# Fitting a nanobody to an NFACT RNA-binding domain

The site on this NFACT RNA-binding domain-containing protein, from a viral metagenome, poses a mixed chemical problem. Its strands put aromatic and aliphatic side chains beside an aspartate, while its loops expose hydroxyls and backbone groups. A binder has to cover the nonpolar surface while replacing the hydrogen bonds that the polar groups make with water.

Target sequence: MKIVTRDFDSIDTIIEYKVGTNAQENHNIIDAADPEDIWFHISGCSSCHVICKIPENINDKKILQKIAKQGAVICKANSKYKSYKNVQIDYTKIKNVTKLQTPGSVTVTNLKSVFI

Starting nanobody (VHH): DVQLVESGGGLVNPGGSLRLSCAASGRISSIRAMGWFRQAPGKEREFVVAISGGGLIDDAVSLEGRFTISRDNAKNTVYLQINSLRPEDTAVYYCASIDRRYYISDFGPSDVSYWGQGTLVTVSS

Co-folded model of the target and the binder:
């Protein structure tokens, strides 16, 4: 498991992003996550899974979008597409993620996307 | 349901090239990615290459870049260009589609939602 932090000065908060480094670890970080944590993955490709915890007191949509954008940046940066443009990163809450039998495979509902 | 129909397989000499096609029909909107697997005699089905709806290509590192995927969205068709063919490339090549709900760490046969019937590629001297 790789841990990446981002400092969000406007809210005086450091957000921790967990990055799975293999298929089994991608499932392990999902298992350790809370239902309201945010999960990230590249659309349509094999990819690491990225998870971050959103502090309960953060409700501002613009701030939440910035936190989500950084999670997408981290997901892309840890992929073979780090130098590509306009990569679609999908994200949702962990409660919408269901593990499959194959390590590192999931199904997802209720997703959002960002392009970076 | 999604239907996948492959074509373009055949007999080819070593060093030659071949272009496979896979046309998709049915519930096209349910497809997140399309790609190719292959199964050599006596071996398990292995991932070759895939392309996402957004055009991202995910390929198997072990194939040395000799396999190139492209797509024609107007025809809902993906193509596999196989260059510098070798006897070890002899296999049945299967088109595969991944349902839009699926997210994966590594492409494997158990992640595939729909398979084509396969097209045989034979490389001989």
């Amino acid at each position: 498991m790789k841990i990446v932090t981002r400092d969000f000065d406007s809210i005086d908060t450091i957000i921790e992003y967990k990055v799975g480094t293999n298929a089994q670890e991608n499932h392990n970080i999902i298992d350790a996550a809370d239902p309201e944590d945010i999960w990230f993955h590249i659309s349509g490709c094999s990819s690491c899974h990225v998870i971050c915890k959103i502090p309960e007191n953060i409700n501002d949509k613009k701030i939440l979008q910035k936190i989500a954008k950084q999670g997408a940046v981290i997901c892309k940066a840890n992929s073979k597409y780090k130098s590509y443009k306009n990569v679609q990163i999908d994200y949702t809450k962990i409660k919408n993620v269901t593990k499959l039998q194959t390590p590192g495979s999931v199904t997802v509902t209720n997703l959002k996307s960002v392009f970076i | 349901d999604v239907q996948l129909v492959e074509s373009g397989g055949g007999l080819v000499n070593p060093g030659g090239s071949l272009r496979l096609s896979c046309a998709a029909s049915g519930r096209i909107s349910s497809i997140r990615a399309m790609g190719w697997f292959r199964q050599a005699p006596g071996k398990e089905r292995e991932f070759v290459v895939a392309i996402s709806g957004g055009g991202l290509i995910d390929d198997a590192v072990s194939l040395e870049g000799r396999f190139t995927i492209s797509r024609d969205n107007a025809k809902n068709t993906v193509y596999l260009q196989i260059n510098s063919l070798r006897p070890e490339d002899t296999a049945v090549y299967y088109c595969a589609s991944i349902d839009r709900r699926y997210y994966i760490s590594d492409f494997g046969p158990s992640d595939v939602s729909y398979w084509g019937q396969g097209t045989l590629v034979t490389v001989s001297s």

All structures and binding effects here are predicted by computation, not measured in a laboratory. Numbering is sequential along each chain, not an antibody scheme. Substitutions are always in the binder, and each design is compared with the best so far, called the reference.

## D58N + D59L + Y103R

Predicted binding is greatly reduced by D58N + D59L + Y103R. In the starting binder, Y103 of CDR3 lies against target W39, H41 and V108 and hydrogen-bonds to D90. In CDR2, D58 hydrogen-bonds to target S46 and forms a salt bridge with K80, which binder D59 only grazes. The variant cannot be placed reliably, so its contacts are unknown.

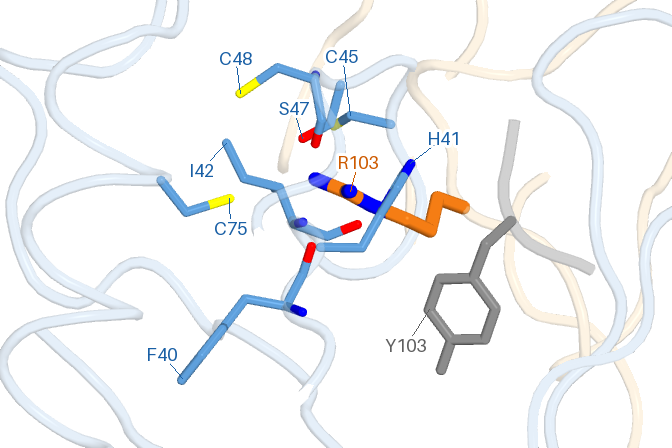
Y103R, laid onto the earlier design's pose near target H41, I42 and C45, with the old side chain gray, the new one orange and target residues blue. The close-ups each come from a single predicted structure, whose polar contacts are dashed; the discussion ignores those that don't recur across predictions.

## A33S + R101N + Y102V

With A33S + R101N + Y102V, predicted binding is improved, and this becomes the reference. Binder S33, in CDR1, rests on target G44 as alanine did. N101 keeps the backbone hydrogen bond to target V108 and adds packing against T107, while V102 only skims target L100 and T107, where tyrosine packed. Binder D111 also gains contact with target T102. A large ring at 102 seems dispensable, though no substitution can be credited alone.

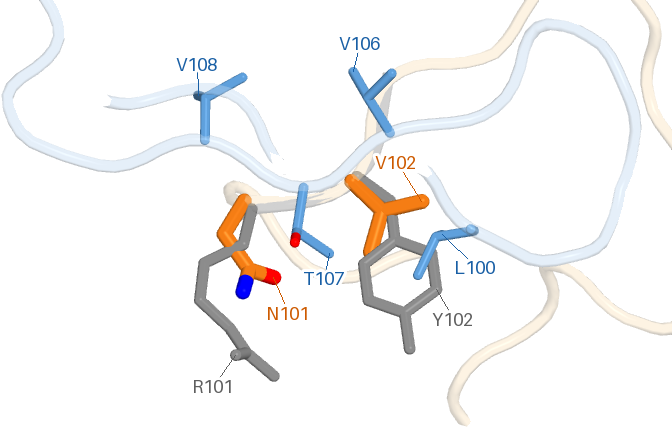
R101N and Y102V beside target L100, V106, T107 and V108.

## S52R + D59S

The design carrying S52R + D59S is far inferior by the score. In the reference, binder S52 sits against target G44, and binder D59 now forms a salt bridge with target K80. No dependable pose emerges for the variant. Arginine may be too bulky so near the target backbone, and serine cannot keep the charge pair.

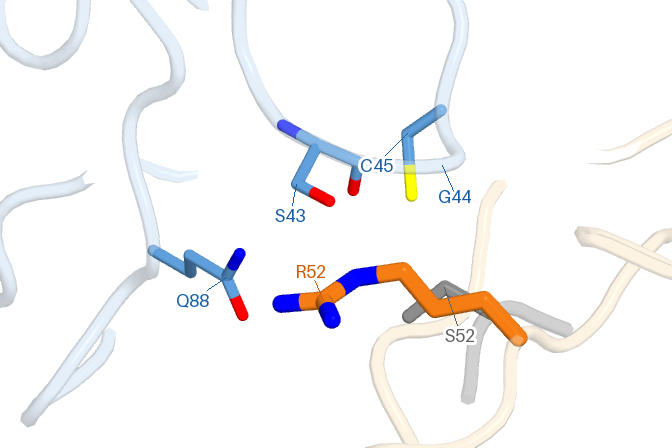
S52R with target S43, G44, C45 and Q88.

## D58G + Y103T

D58G + Y103T sharply reduces predicted binding. Glycine removes the carboxylate that engages target S46 and K80, and threonine lacks the ring that spans target W39, H41 and V108. Either loss could matter, but the modelled placement is too uncertain to show what replaces them.

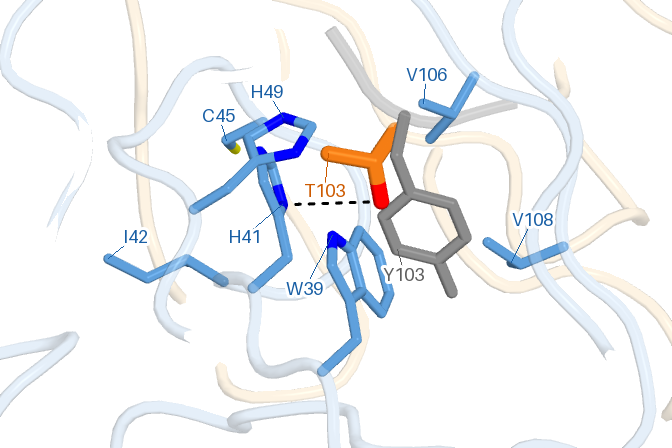
Y103T among target W39, H41, V106 and V108.

## L56W + D58I + Y103I

Under L56W + D58I + Y103I, predicted binding is greatly reduced. Binder L56 ordinarily nestles among target C45, Y81, Y84 and V87, where tryptophan would need more room. The isoleucines cannot supply the side-chain hydrogen bonds of binder D58 and Y103. With no trustworthy pose, these remain chemical guesses.

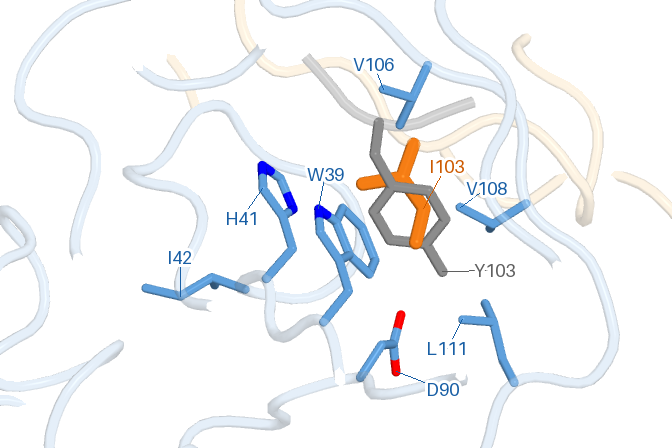
Y103I with target W39, H41, D90 and V108.

## R32A + I104H

Predicted binding is essentially unchanged by R32A + I104H, so the reference stays. Alanine gives up binder R32's hydrogen bond to target S43 and its salt bridge with D90. Binder H104 keeps isoleucine's contacts and adds a hydrogen bond to the backbone of target S46, while binder F107 and D111 lose some packing. Either R32 contributes little, or the gain offsets the losses.

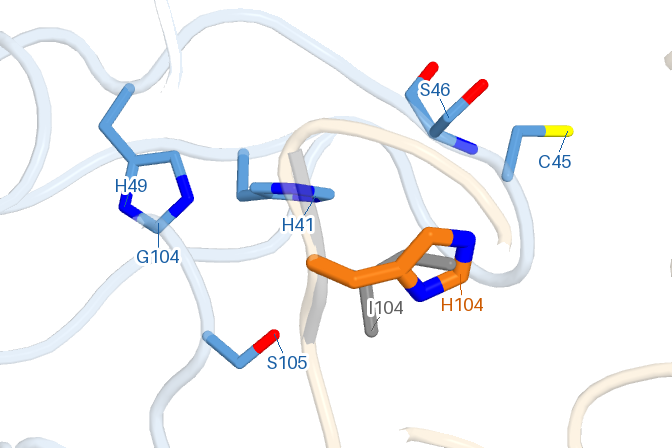
I104H near target H41, C45, S46 and H49.

## L56E + S110Y

L56E + S110Y gives a design that is far inferior by the score. Glutamate still reaches target C45, Y81 and Y84 but loses V87, and its charge probably pays to shed water in this largely nonpolar patch. Meanwhile, tyrosine replaces binder S110's hydrogen bond to target T102 with a glancing touch.

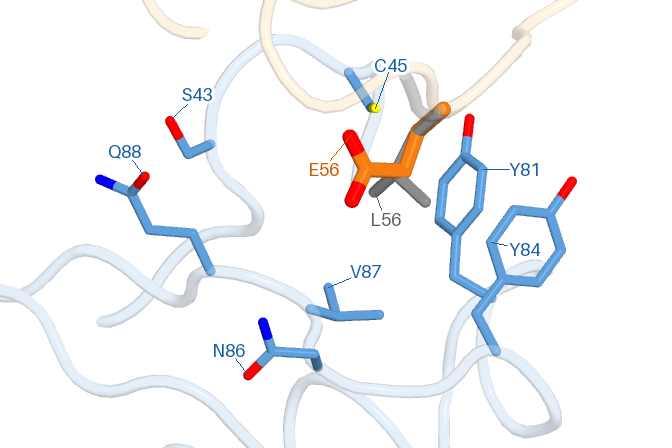
L56E with target C45, Y81, Y84 and V87.

## Y103L + S110N

Predicted binding is strongly reduced with Y103L + S110N. Leucine retains packing against target W39 and H41 and the backbone bond to V106, but loses D90 and V108. This suggests that hydrophobic bulk does only part of tyrosine's job. However, binder N110 also loses the hydrogen bond to target T102, so the cost cannot be apportioned.

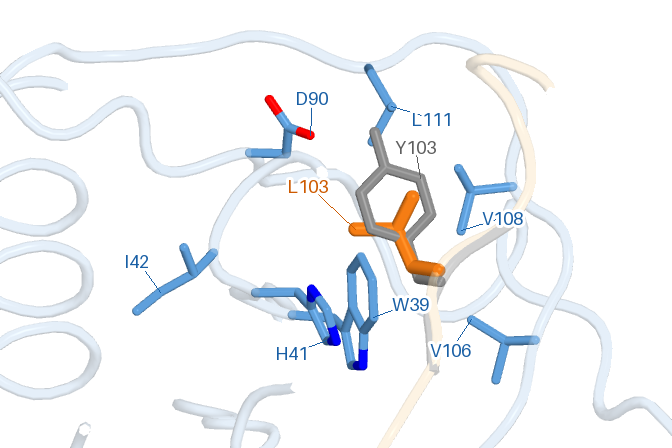
Y103L beside target W39, H41, D90 and V106.

## L56F + I57A

By the score, L56F + I57A is far inferior to the reference. Phenylalanine meets target Y81 and Y84 but leaves C45 and V87, perhaps because a flat ring fits less well than branched leucine. Binder A57 keeps the backbone hydrogen bond to target Y81, while binder S33 loses its packing against target G44.

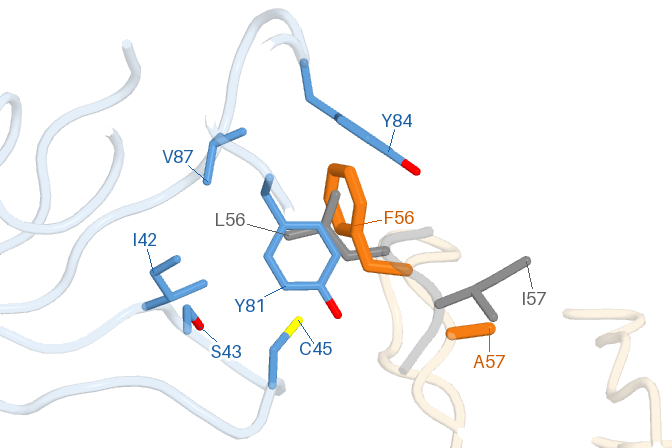
L56F and I57A with target C45, Y81, Y84 and V87.

## S33T + S52D

S33T + S52D reduces predicted binding. Binder T33 hydrogen-bonds to the backbone of target G44, and D52 rests against that glycine much as serine did. The contacts do not explain the decline, although an unpaired carboxylate at the interface is a plausible cost.

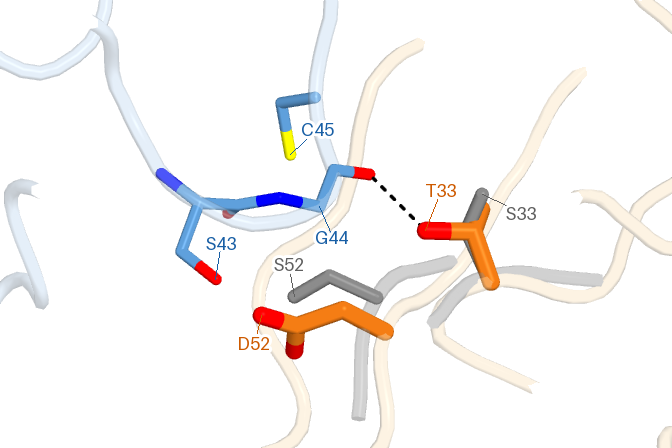
S52D and S33T alongside target S43, G44 and C45.

## I104F + D111V

The I104F + D111V design is superior by the score and becomes the reference. Binder F104 preserves the backbone hydrogen bonds to target H41 and S47, and extends its packing from target S46 to C45 and S105. Binder V111 gives up aspartate's hydrogen bond to target S105 and its packing against T102. Elsewhere, binder S110 gains packing against target T102, and binder S33 loses it at target G44. The ring's broader coverage may drive the gain, but it is not tested alone.

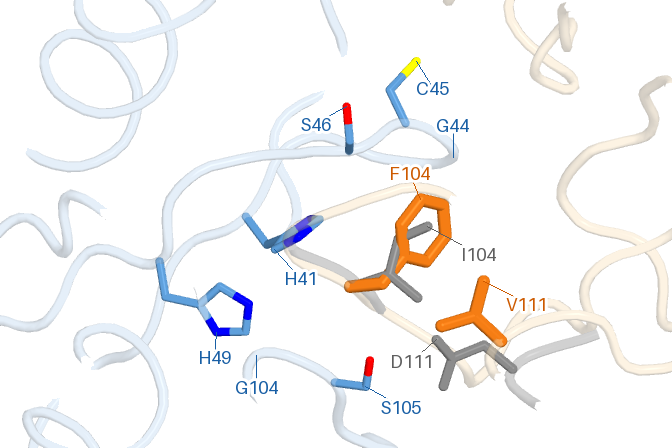
I104F and D111V with target H41, C45, S46 and S105.

## S52D + L56Q + N101T

With S52D + L56Q + N101T, predicted binding is greatly reduced. Glutamine hydrogen-bonds to the target backbone at S43 and Q88 but abandons Y81, Y84 and V87. Binder T101 keeps its backbone bond yet loses packing against target T107, and binder D52 still meets target G44. The new hydrogen bonds apparently cannot repay the combined costs.

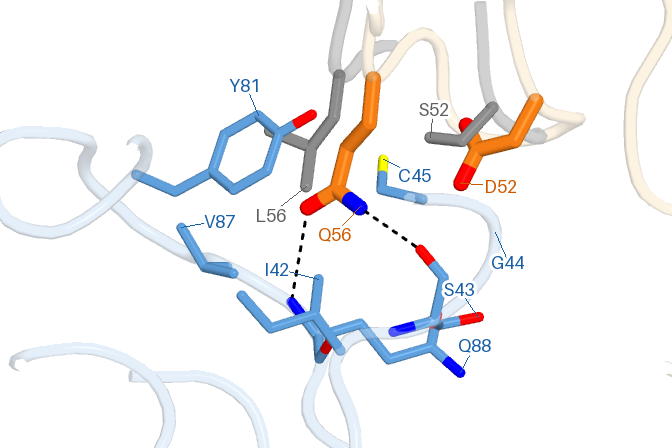
L56Q and S52D near target S43, G44, Y81 and Q88.

## F107P + G108L

Predicted binding is improved by F107P + G108L, and both substitutions carry forward. Proline only brushes target S46, where phenylalanine packed. Leucine lightly touches target T102, whereas glycine had no steady contact, and binder V111 now packs against that threonine too. These modest contacts explain little. Adding proline and removing glycine both restrict the backbone, so CDR3 may be better held in its binding shape.

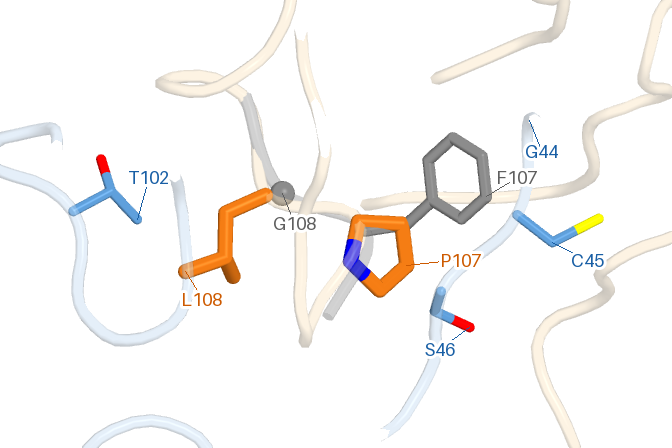
F107P and G108L with target G44, C45, S46 and T102.

## I28T + V102L + V111D

The combination I28T + V102L + V111D is inferior by the score. Binder position 28 has no lasting target contact in either form, and 102 stays marginal. D111 trades packing against target T102 for a hydrogen bond to target S105. The decline comes despite added contacts from binder D58 to target C45 and from D59 to target K80. It fits a preference for valine at 111 without proving one.

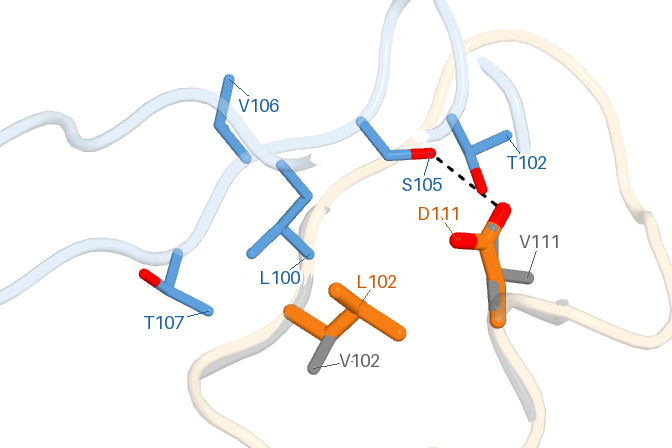
V111D and V102L beside target L100, T102, S105 and T107.

## L56V + F104L + S110T

L56V + F104L + S110T leaves predicted binding greatly reduced. The shorter valine loses target Y84 and V87, and binder L104 keeps its backbone bonds but loses target C45. Binder T110 preserves serine's contacts with target T102, and binder D58 and D59 gain contacts as in the previous design. The lost packing at 56 and 104 is therefore the likelier cause.

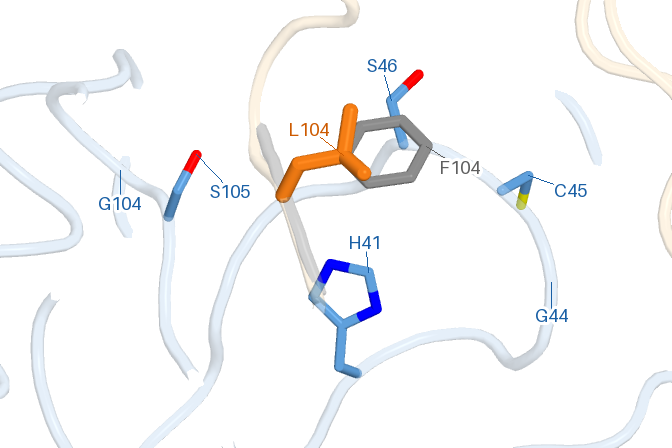
F104L with target H41, G44, C45 and S46.

## The resulting design and what the target wants

The best design carries A33S + R101N + Y102V + I104F + F107P + G108L + D111V. Its predicted binding is greatly improved over the start, and its interface is modelled with confidence.

Final sequence: DVQLVESGGGLVNPGGSLRLSCAASGRISSIRSMGWFRQAPGKEREFVVAISGGGLIDDAVSLEGRFTISRDNAKNTVYLQINSLRPEDTAVYYCASIDRNVYFSDPLPSVVSYWGQGTLVTVSS

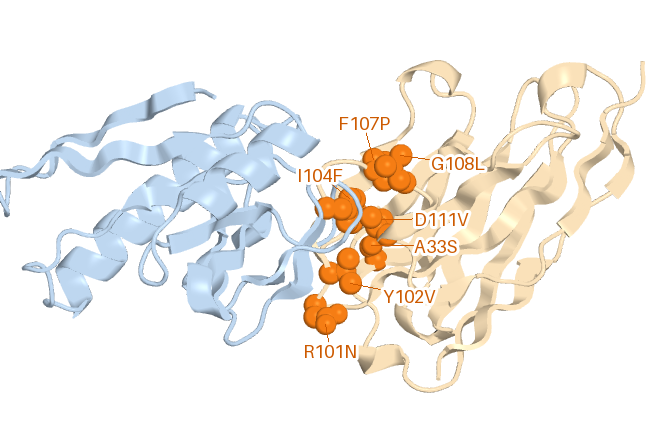
The whole final complex, with the target pale blue, the binder pale orange and side chains that differ from the start as orange spheres.

The predictions favor a CDR3 that pairs with the target's backbone: binder 101, 103, 104 and 105 bond to target V108, V106, S47 and G104, respectively. On that frame, they favor tyrosine at 103, combining a ring for target W39 and H41 with a hydroxyl for D90, and phenylalanine at 104 to cover target C45 and S46. Around target T102, the best design has a small hydroxyl side chain at 110 and valine at 111. Binder S33, N101, V102, P107 and L108 belong to favorable combinations, but like F104 and V111, none is tested singly.

In CDR2, the favored residues are leucine at 56 for the patch formed by target C45, Y81, Y84 and V87, aspartate at 58 for target S46 and K80, and small, neutral serine at 52 against target G44.

The predictions argue against charge at binder 52, against polar, aromatic or shorter side chains at 56, and against replacing D58 or Y103. The case for D58 is less certain, since it only ever changes alongside Y103. Finally, an added hydrogen bond does not guarantee better predicted binding here, especially when nonpolar packing is given up to get it.